The starting design was an 80-residue minibinder directed against a dirigent protein from the Euphorbiaceae.

Target sequence: MAATQTKHTSFTSTLLLLAAMASLVNAGRLVETKMTMYFHGFSSGPNATVVAVAGITGKHWSFTQFGTVLVTDDPITLTPDIRSAPVGRAQGMYATAGLDGINSQVMMSIVFANRVYGGSTLEIQGTSKQFDKVRELSVVSGTGRFRYARGYVTFETYFVDKASVYSVVRMA

Starting binder sequence: MDYNNLTLEETLELVEDPDKTFDDMAELYLAFKKKYFLKYNDGEIEDEDDRKLILEIYDKAIVRLQFRPEKADIHFVHEE

In silico complex, binder last:
């Protein structure tokens, strides 16, 4: 009888958890989503899509100089190949906010333009140590299909065996 | 490798190495920044040939550090 009462107590707790989960589904559907996509630095080059727009007067403005603010507009693709299926654009700004020029404060929107998610955004914010192999930033919000988004994104410089694809889109 | 004692010419040769990895390039660039580029920004480098060489090194290094695909793995919950 003690084992039965123990299972009854555990069973009751399980039923309360299941009822809470059912209420959550009925009050608003929260889903977990995972995506992998590729942001391209070539479109972030100095001539097209990455522009320093503010900095310390009299200093060369660069992504590693404290006080530099840049605006970006990066194409995003489904694979590392720049010619692969477009996902959308990463649009936003960074500020080199570390006195040593390493930490960058990032504020960026992933603006979807593919068939599945077009019209929606994810909003990314956080500190990026620019030369770390892996950089983690927050998903702080979203719009459209991604209302109330919360999470994280990791960025990693992708090593491509086929660097020629990447260099084809490099500015010469 | 210790990049802290390079001349500008030695630095340029290393920046131009096509086989240099991202991590090596980043380490080289940060040493170059500390030794030369910050002084350039502060107006402490007056020799015109040195100034041109510093900008050439900067431009070549930055191409190697910024123009690669970035893989983004995104994990989030949201209201559908």
């Amino acid at each position: 009888m003690a084992a039965t009462q123990t299972k009854h107590t555990s069973f009751t707790s399980t039923l309360l958890l299941l009822a809470a989960m059912a209420s959550l589904v009925n009050a608003g559907r929260l889903v977990e989503t995972k995506m992998t996509m590729y942001f391209h630095g070539f479109s972030s080059g100095p001539n097209a899509t990455v522009v320093a727009v503010a900095g310390i007067t009299g200093k060369h403005w660069s992504f590693t100089q404290f006080g530099t603010v840049l605006v970006t507009d990066d194409p995003i693709t489904l694979t590392p190949d720049i010619r692969s299926a477009p996902v959308g654009r990463a649009q936003g700004m960074y500020a080199t906010a570390g006195l040593d020029g390493i930490n960058s404060q990032v504020m960026m929107s992933i603006v979807f333009a593919n068939r599945v998610y077009g019209g929606s955004t994810l909003e990314i914010q956080g500190t990026s140590k620019q030369f770390d192999k892996v950089r983690e930033l927050s998903v702080v919000s979203g719009t459209g299909r991604f209302r109330y988004a919360r999470g994280y994104v990791t960025f990693e410089t992708y090593f491509v065996d086929k660097a020629s694809v990447y260099s084809v889109v490099r500015m010469a | 490798m210790d990049y802290n004692n390079l001349t500008l010419e030695e630095t340029l040769e290393l920046v131009e190495d096509p086989d240099k990895t991202f991590d090596d390039m980043a380490e080289l660039y940060l040493a170059f920044k500390k030794k030369y580029f910050l002084k350039y920004n502060d107006g402490e480098i007056e020799d015109e040939d040195d100034r041109k060489l510093i900008l050439e090194i900067y431009d070549k290094a930055i191409v190697r550090l910024q123009f690669r695909p970035e893989k983004a793995d995104i994990h989030f919950v949201h209201e559908e």

The binder sat on the target in two ways. Its C-terminal strand, residues 68 to 79, lay between target strands and formed backbone hydrogen bonds on both sides, with A72, I74 and F76 facing hydrophobic target residues such as F39, M37, L122 and F146. Its second and third helices leaned against the target's loops around K59 to T64 and at F131. All structures and effects described here were computed, not measured, each effect resting on how a predicted interface scored.

Each variant was made from the parent sequence, meaning the best design up to that point, and compared with it. Mutations always refer to the binder.

## Variant 1: K71->E + A72->R

K71->E + A72->R ranked far worse than the starting design and was dropped. In the parent's strand, K71 lay against target T36 and Y38, and A72 fitted against target F39 and F155. The variant could not be placed reliably, so its contacts are unknown. Arginine may have been too large and polar for the aromatic site, but the charge reversal at 71 could also have contributed.

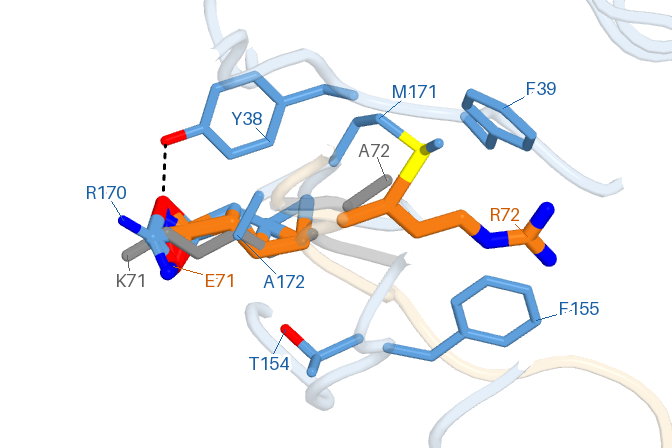
K71->E + A72->R, with old side chains in gray, new ones in orange and target residues, including Y38, F39, T154 and F155, in blue. Only one of the repeated predictions is pictured each time, with dashes for its possible hydrogen bonds; the text counts only contacts that most of the models share.

## Variant 2: Y58->H

Y58->H, in the third helix, was expected to enhance affinity greatly, and this variant became the parent sequence. Tyrosine had pressed against target H60 and S62, whereas histidine only grazed these and T64. Elsewhere, binder F37 reached target Q65, and binder R68 gained a hydrogen bond to the backbone of target D132. The smaller ring perhaps let the helices settle more comfortably against the loops.

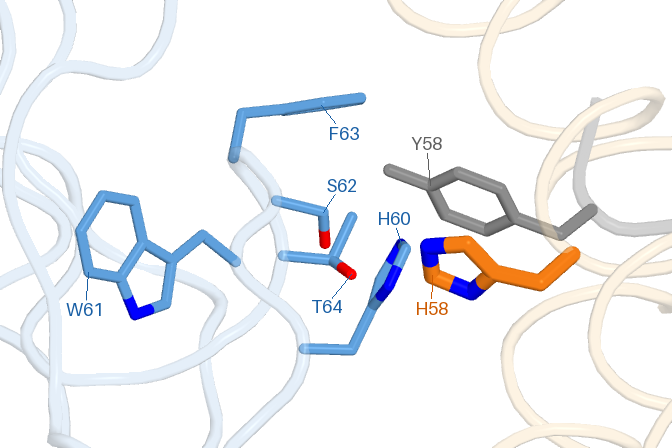
Y58->H beside the target loop from H60 to T64.

## Variant 3: H75->S

H75->S left the ranking about where it was and was not kept. Serine preserved the contacts with target K34 and Y152, including the backbone pairing with Y152, and added a hydrogen bond to target E32. Binder I74 lost touch with target L122. The ring at this strand position appeared dispensable.

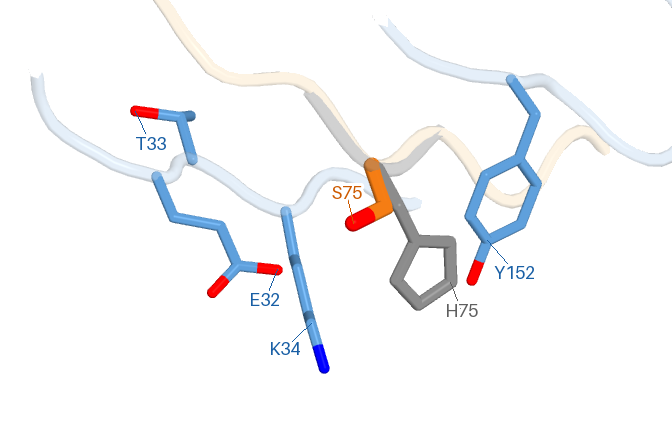
H75->S with target E32, T33, K34 and Y152.

## Variant 4: N41->M

N41->M, in the second helix, was predicted to destabilize the complex, so N41 stayed. Methionine still lay along target K59 and H60 but lacked asparagine's hydrogen bond to the H60 backbone. Binder L30 also parted from target I102, and binder R68 from the target D132 backbone. A polar side chain may suit this polar loop better.

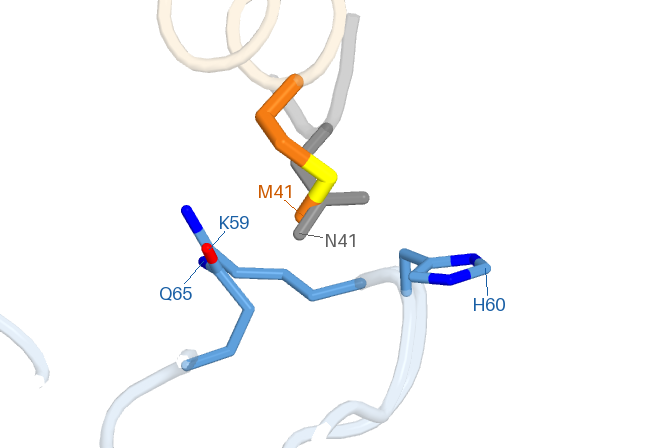
N41->M near target K59, H60 and Q65.

## Variant 5: D73->E

The strand mutation D73->E was predicted to be harmless but offered no advantage, and the parent stood. Either acid hydrogen-bonded to target T36 while the backbone paired with target T154. The longer glutamate also rested against T36, suggesting room for an extra methylene but little use for it.

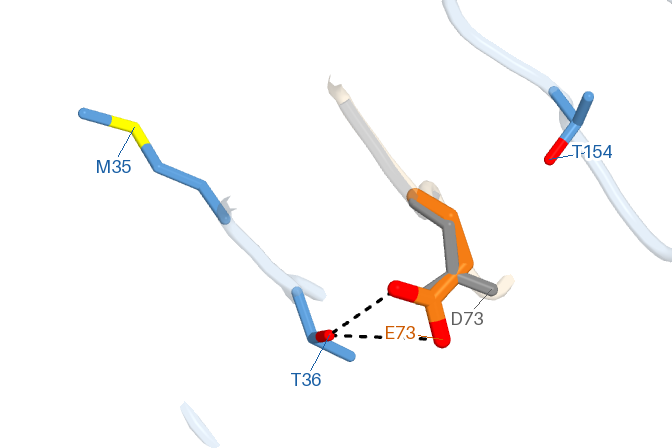
D73->E with target M35, T36 and T154.

## Variant 6: R68->K + F76->D

R68->K + F76->D was far inferior by the score and was discarded. F76 had nestled among target T33, M35, L122, V139, F146 and A149, while aspartate kept only the backbone bond to T33. Lysine at 68 touched target T157 but lost arginine's hydrogen bonds to that residue and to the backbone of target Q130 and D132. Putting a charge in a hydrophobic pocket was a likely cost, although neither mutation was tested alone.

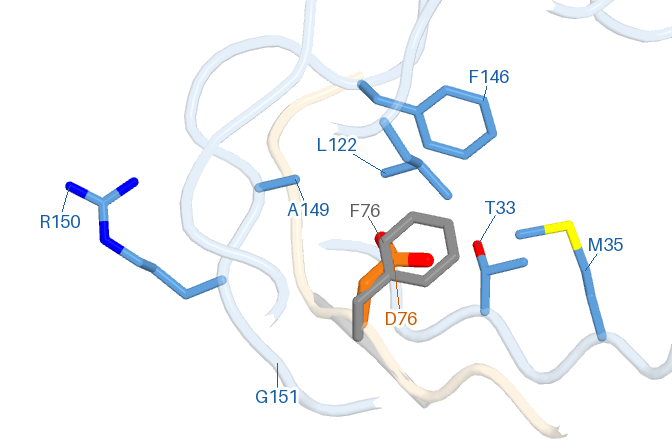
F76->D among target T33, M35, L122, F146 and A149.

## Variant 7: I74->V + F76->M

With I74->V + F76->M, the design ranked about level with the parent, which was retained. Valine stayed against target V153 but no longer reached M37 or L122, and methionine kept target T33, L122 and F146 from the phenylalanine's pocket. Backbone pairing held at both positions. These sites seemed to accept a looser fit when the side chains remained hydrophobic.

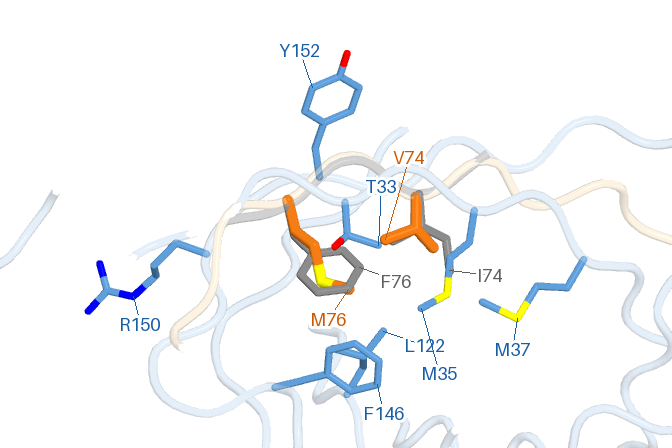
I74->V + F76->M with target T33, M35, M37, L122 and F146.

## Variant 8: L38->F

L38->F, in the second helix, was expected to reduce affinity and was rejected. Leucine had only brushed target Q65, and phenylalanine made similarly faint contact with target D100. The losses lay elsewhere: binder L30, N41 and R68 gave up contacts with target I102, H60 and D132, respectively. The bulky ring may have shifted the helices, but its own contacts did not explain the result.

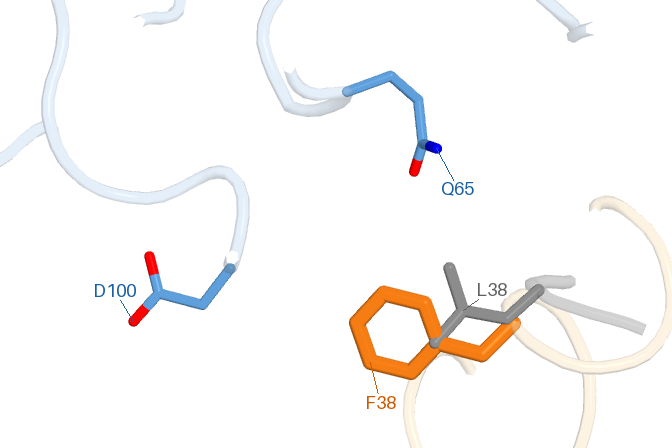
L38->F near target Q65 and D100.

## Variant 9: H78->Q + E79->M

H78->Q + E79->M, at the end of the strand, made little difference to predicted affinity and was not adopted. Glutamine kept the backbone pairing with target V31 and the contact with F146, and exchanged a hydrogen bond to target T33 for one to the R147 backbone. Methionine lay along target A27, G28 and L30, without E79's backbone pairing to R147. The new contacts may have offset those lost.

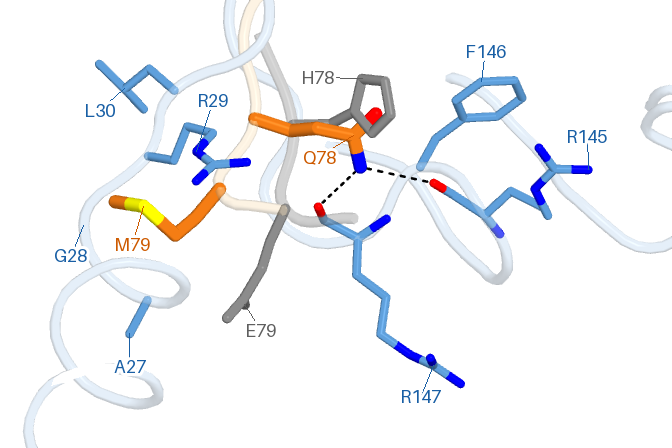
H78->Q + E79->M with target A27 to L30 and R145 to R147.

## Variant 10: V77->R

V77->R was neutral by the score, leaving the parent in place. Arginine maintained the backbone bond to target R150 and the contact with target E32, but not that with V31. No salt bridge to E32 appeared, and the position probably contributed mainly through its backbone.

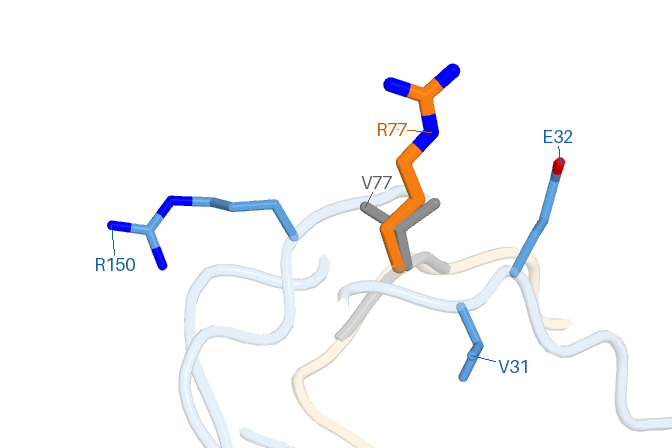
V77->R beside target V31, E32 and R150.

## Variant 11: E79->W

E79->W ranked neither better nor worse and was set aside. Tryptophan retained the contacts with target G28 and Y148 and the backbone bond to R147, and also reached target R29. The strand's end apparently had space for a large ring without rewarding it.

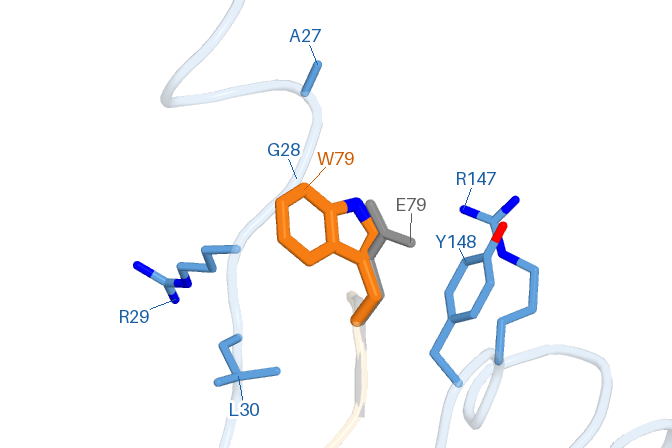
E79->W with target A27 to L30, R147 and Y148.

## Variant 12: E80->K

Reversing the last side chain's charge with E80->K was predicted to be harmless, and the parent was unchanged. Both residues paired with the backbone of target R29 and leaned on target V31, interactions that need no particular charge.

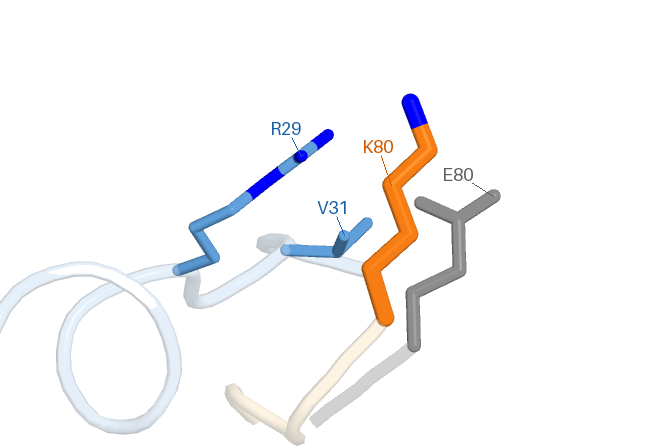
E80->K next to target R29 and V31.

## Variant 13: H78->R

Predicted stability hardly moved with H78->R, which was not carried forward. Arginine still hydrogen-bonded to target T33, paired with the V31 backbone and touched F146, though it lost target A149 and the bond to the R145 backbone. Like glutamine, it seemed an adequate polar substitute for histidine.

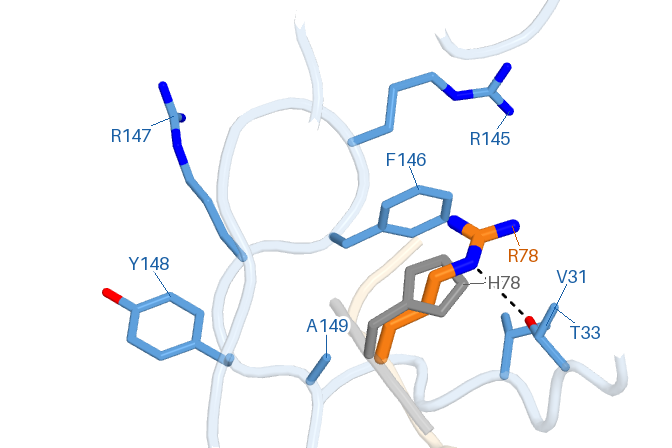
H78->R among target V31, T33 and R145 to A149.

## Variant 14: N41->D + D42->L

N41->D + D42->L scored on a par with the parent and did not replace it. Leucine removed the salt bridge from position 42 to target K59. Aspartate at 41 lost the bond to the target H60 backbone but hydrogen-bonded to target Q65 and, through its backbone, to K59, while binder D59 bonded to target H60. These replacements, absent with methionine at 41, may have compensated.

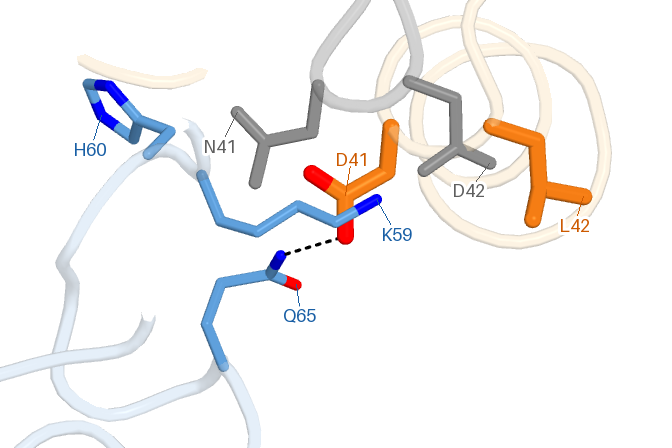
N41->D + D42->L near target K59, H60 and Q65.

## Variant 15: F67->N

F67->N, in the loop leading into the strand, was predicted to be helpful and joined Y58->H in the parent sequence. Phenylalanine had touched target F42, V165, V168 and V169. Asparagine kept F42, left the valines and hydrogen-bonded to both the backbone and side chain of target S43. A small amide plausibly matched the polar groups of this target loop better.

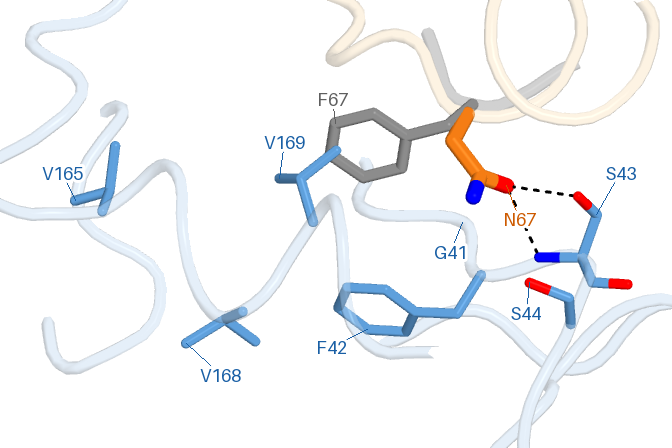
F67->N with target G41 to S44, V165, V168 and V169.

## Variant 16: L38->M

No real change in affinity was expected from L38->M, so leucine remained. Methionine had no lasting contact with the target, where leucine had just skimmed target Q65. A flexible chain may have been easier to accommodate than phenylalanine. The bond from binder R68 to target D132 disappeared here too, so its loss alone was unlikely to explain the earlier declines.

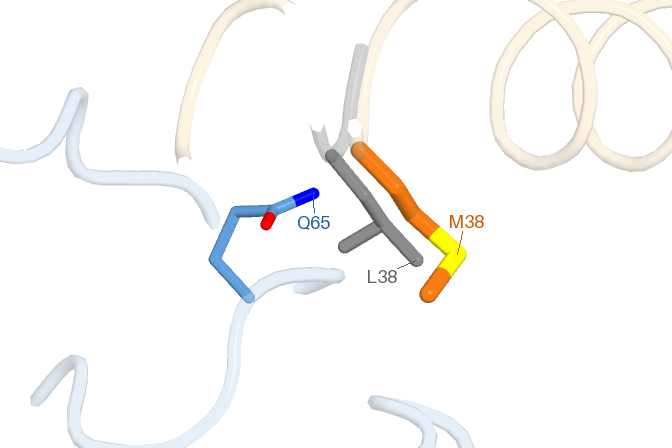
L38->M and target Q65.

## Variant 17: P69->S + K71->H

P69->S + K71->H was predicted to stabilize the complex, and both mutations entered the parent sequence. Serine kept proline's backbone pairing with target Y158, added hydrogen bonds to target H40 and K162, and touched V160. Histidine reproduced lysine's contacts with target T36, Y38 and E156. Binder F22 and D23 gained contact with target K133, while binder N67 lost its F42 contact and its bond to the S43 side chain. Serine's new bonds offered a possible explanation, but the gain could be assigned only to the pair.

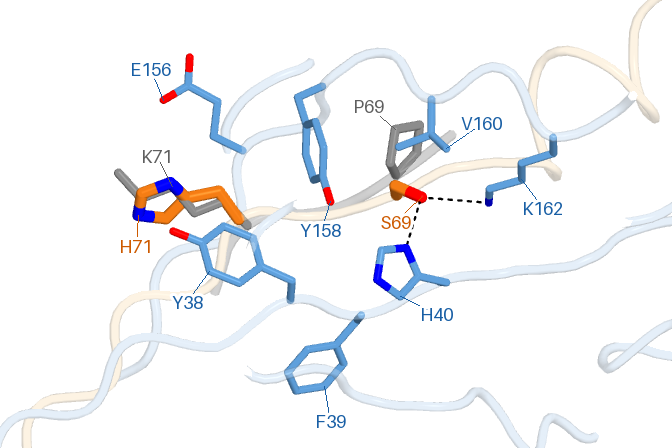
P69->S + K71->H with target Y38, H40, E156, Y158, V160 and K162.

## Variant 18: E70->D

E70->D ranked about the same as the parent and was not taken up. The shorter acid preserved the salt bridge to target R135, the hydrogen bonds to target T157 and the backbone pairing with F39. Either length evidently brought a carboxylate within reach.

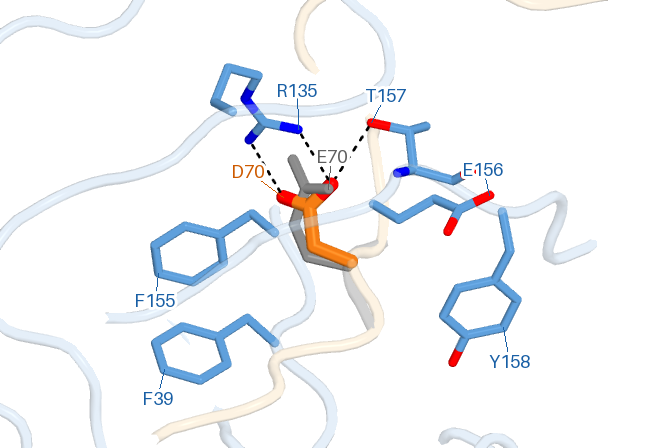
E70->D with target F39, R135 and F155 to Y158.

## The resulting design

The best design overall was variant 17, which carried Y58->H + F67->N + P69->S + K71->H. It ranked far better than the start, and its interface was predicted with confidence.

Final binder sequence: MDYNNLTLEETLELVEDPDKTFDDMAELYLAFKKKYFLKYNDGEIEDEDDRKLILEIHDKAIVRLQNRSEHADIHFVHEE

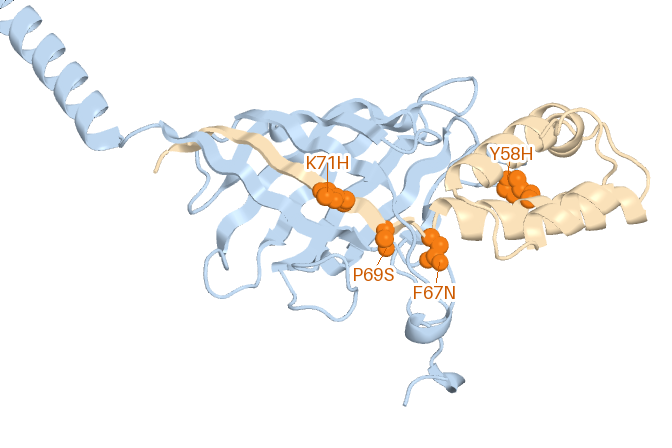
The final complex, with the target in pale blue, the binder in pale orange and side chains that differ from the start as orange spheres.

## What this target wants from a binder

The predictions favored a binder strand paired along both edges, with hydrophobic side chains at 74 and 76 and alanine at 72. An acid of either length at 70 met target R135, and arginine at 68 reached the target backbone around Q130 and D132. Serine at 69 with histidine at 71 was preferred to proline with lysine. Positions 73, 75 and 77 to 80 tolerated every substitution tried, without gain.

In the helices, binder F22, A26, Y29, L30 and L65 surrounded target F131 with largely hydrophobic surface, though none was varied. Near the target's polar loops, the predictions favored modest polar side chains: histidine at 58, which bonded to target S62 in the final model, asparagine at 67, and a hydrogen-bonding residue at 41.

They disfavored phenylalanine at 38 and methionine at 41. The largest predicted losses came from variants that put a charge at 72 or 76, so charges there are best avoided, bearing in mind that each came with a second mutation.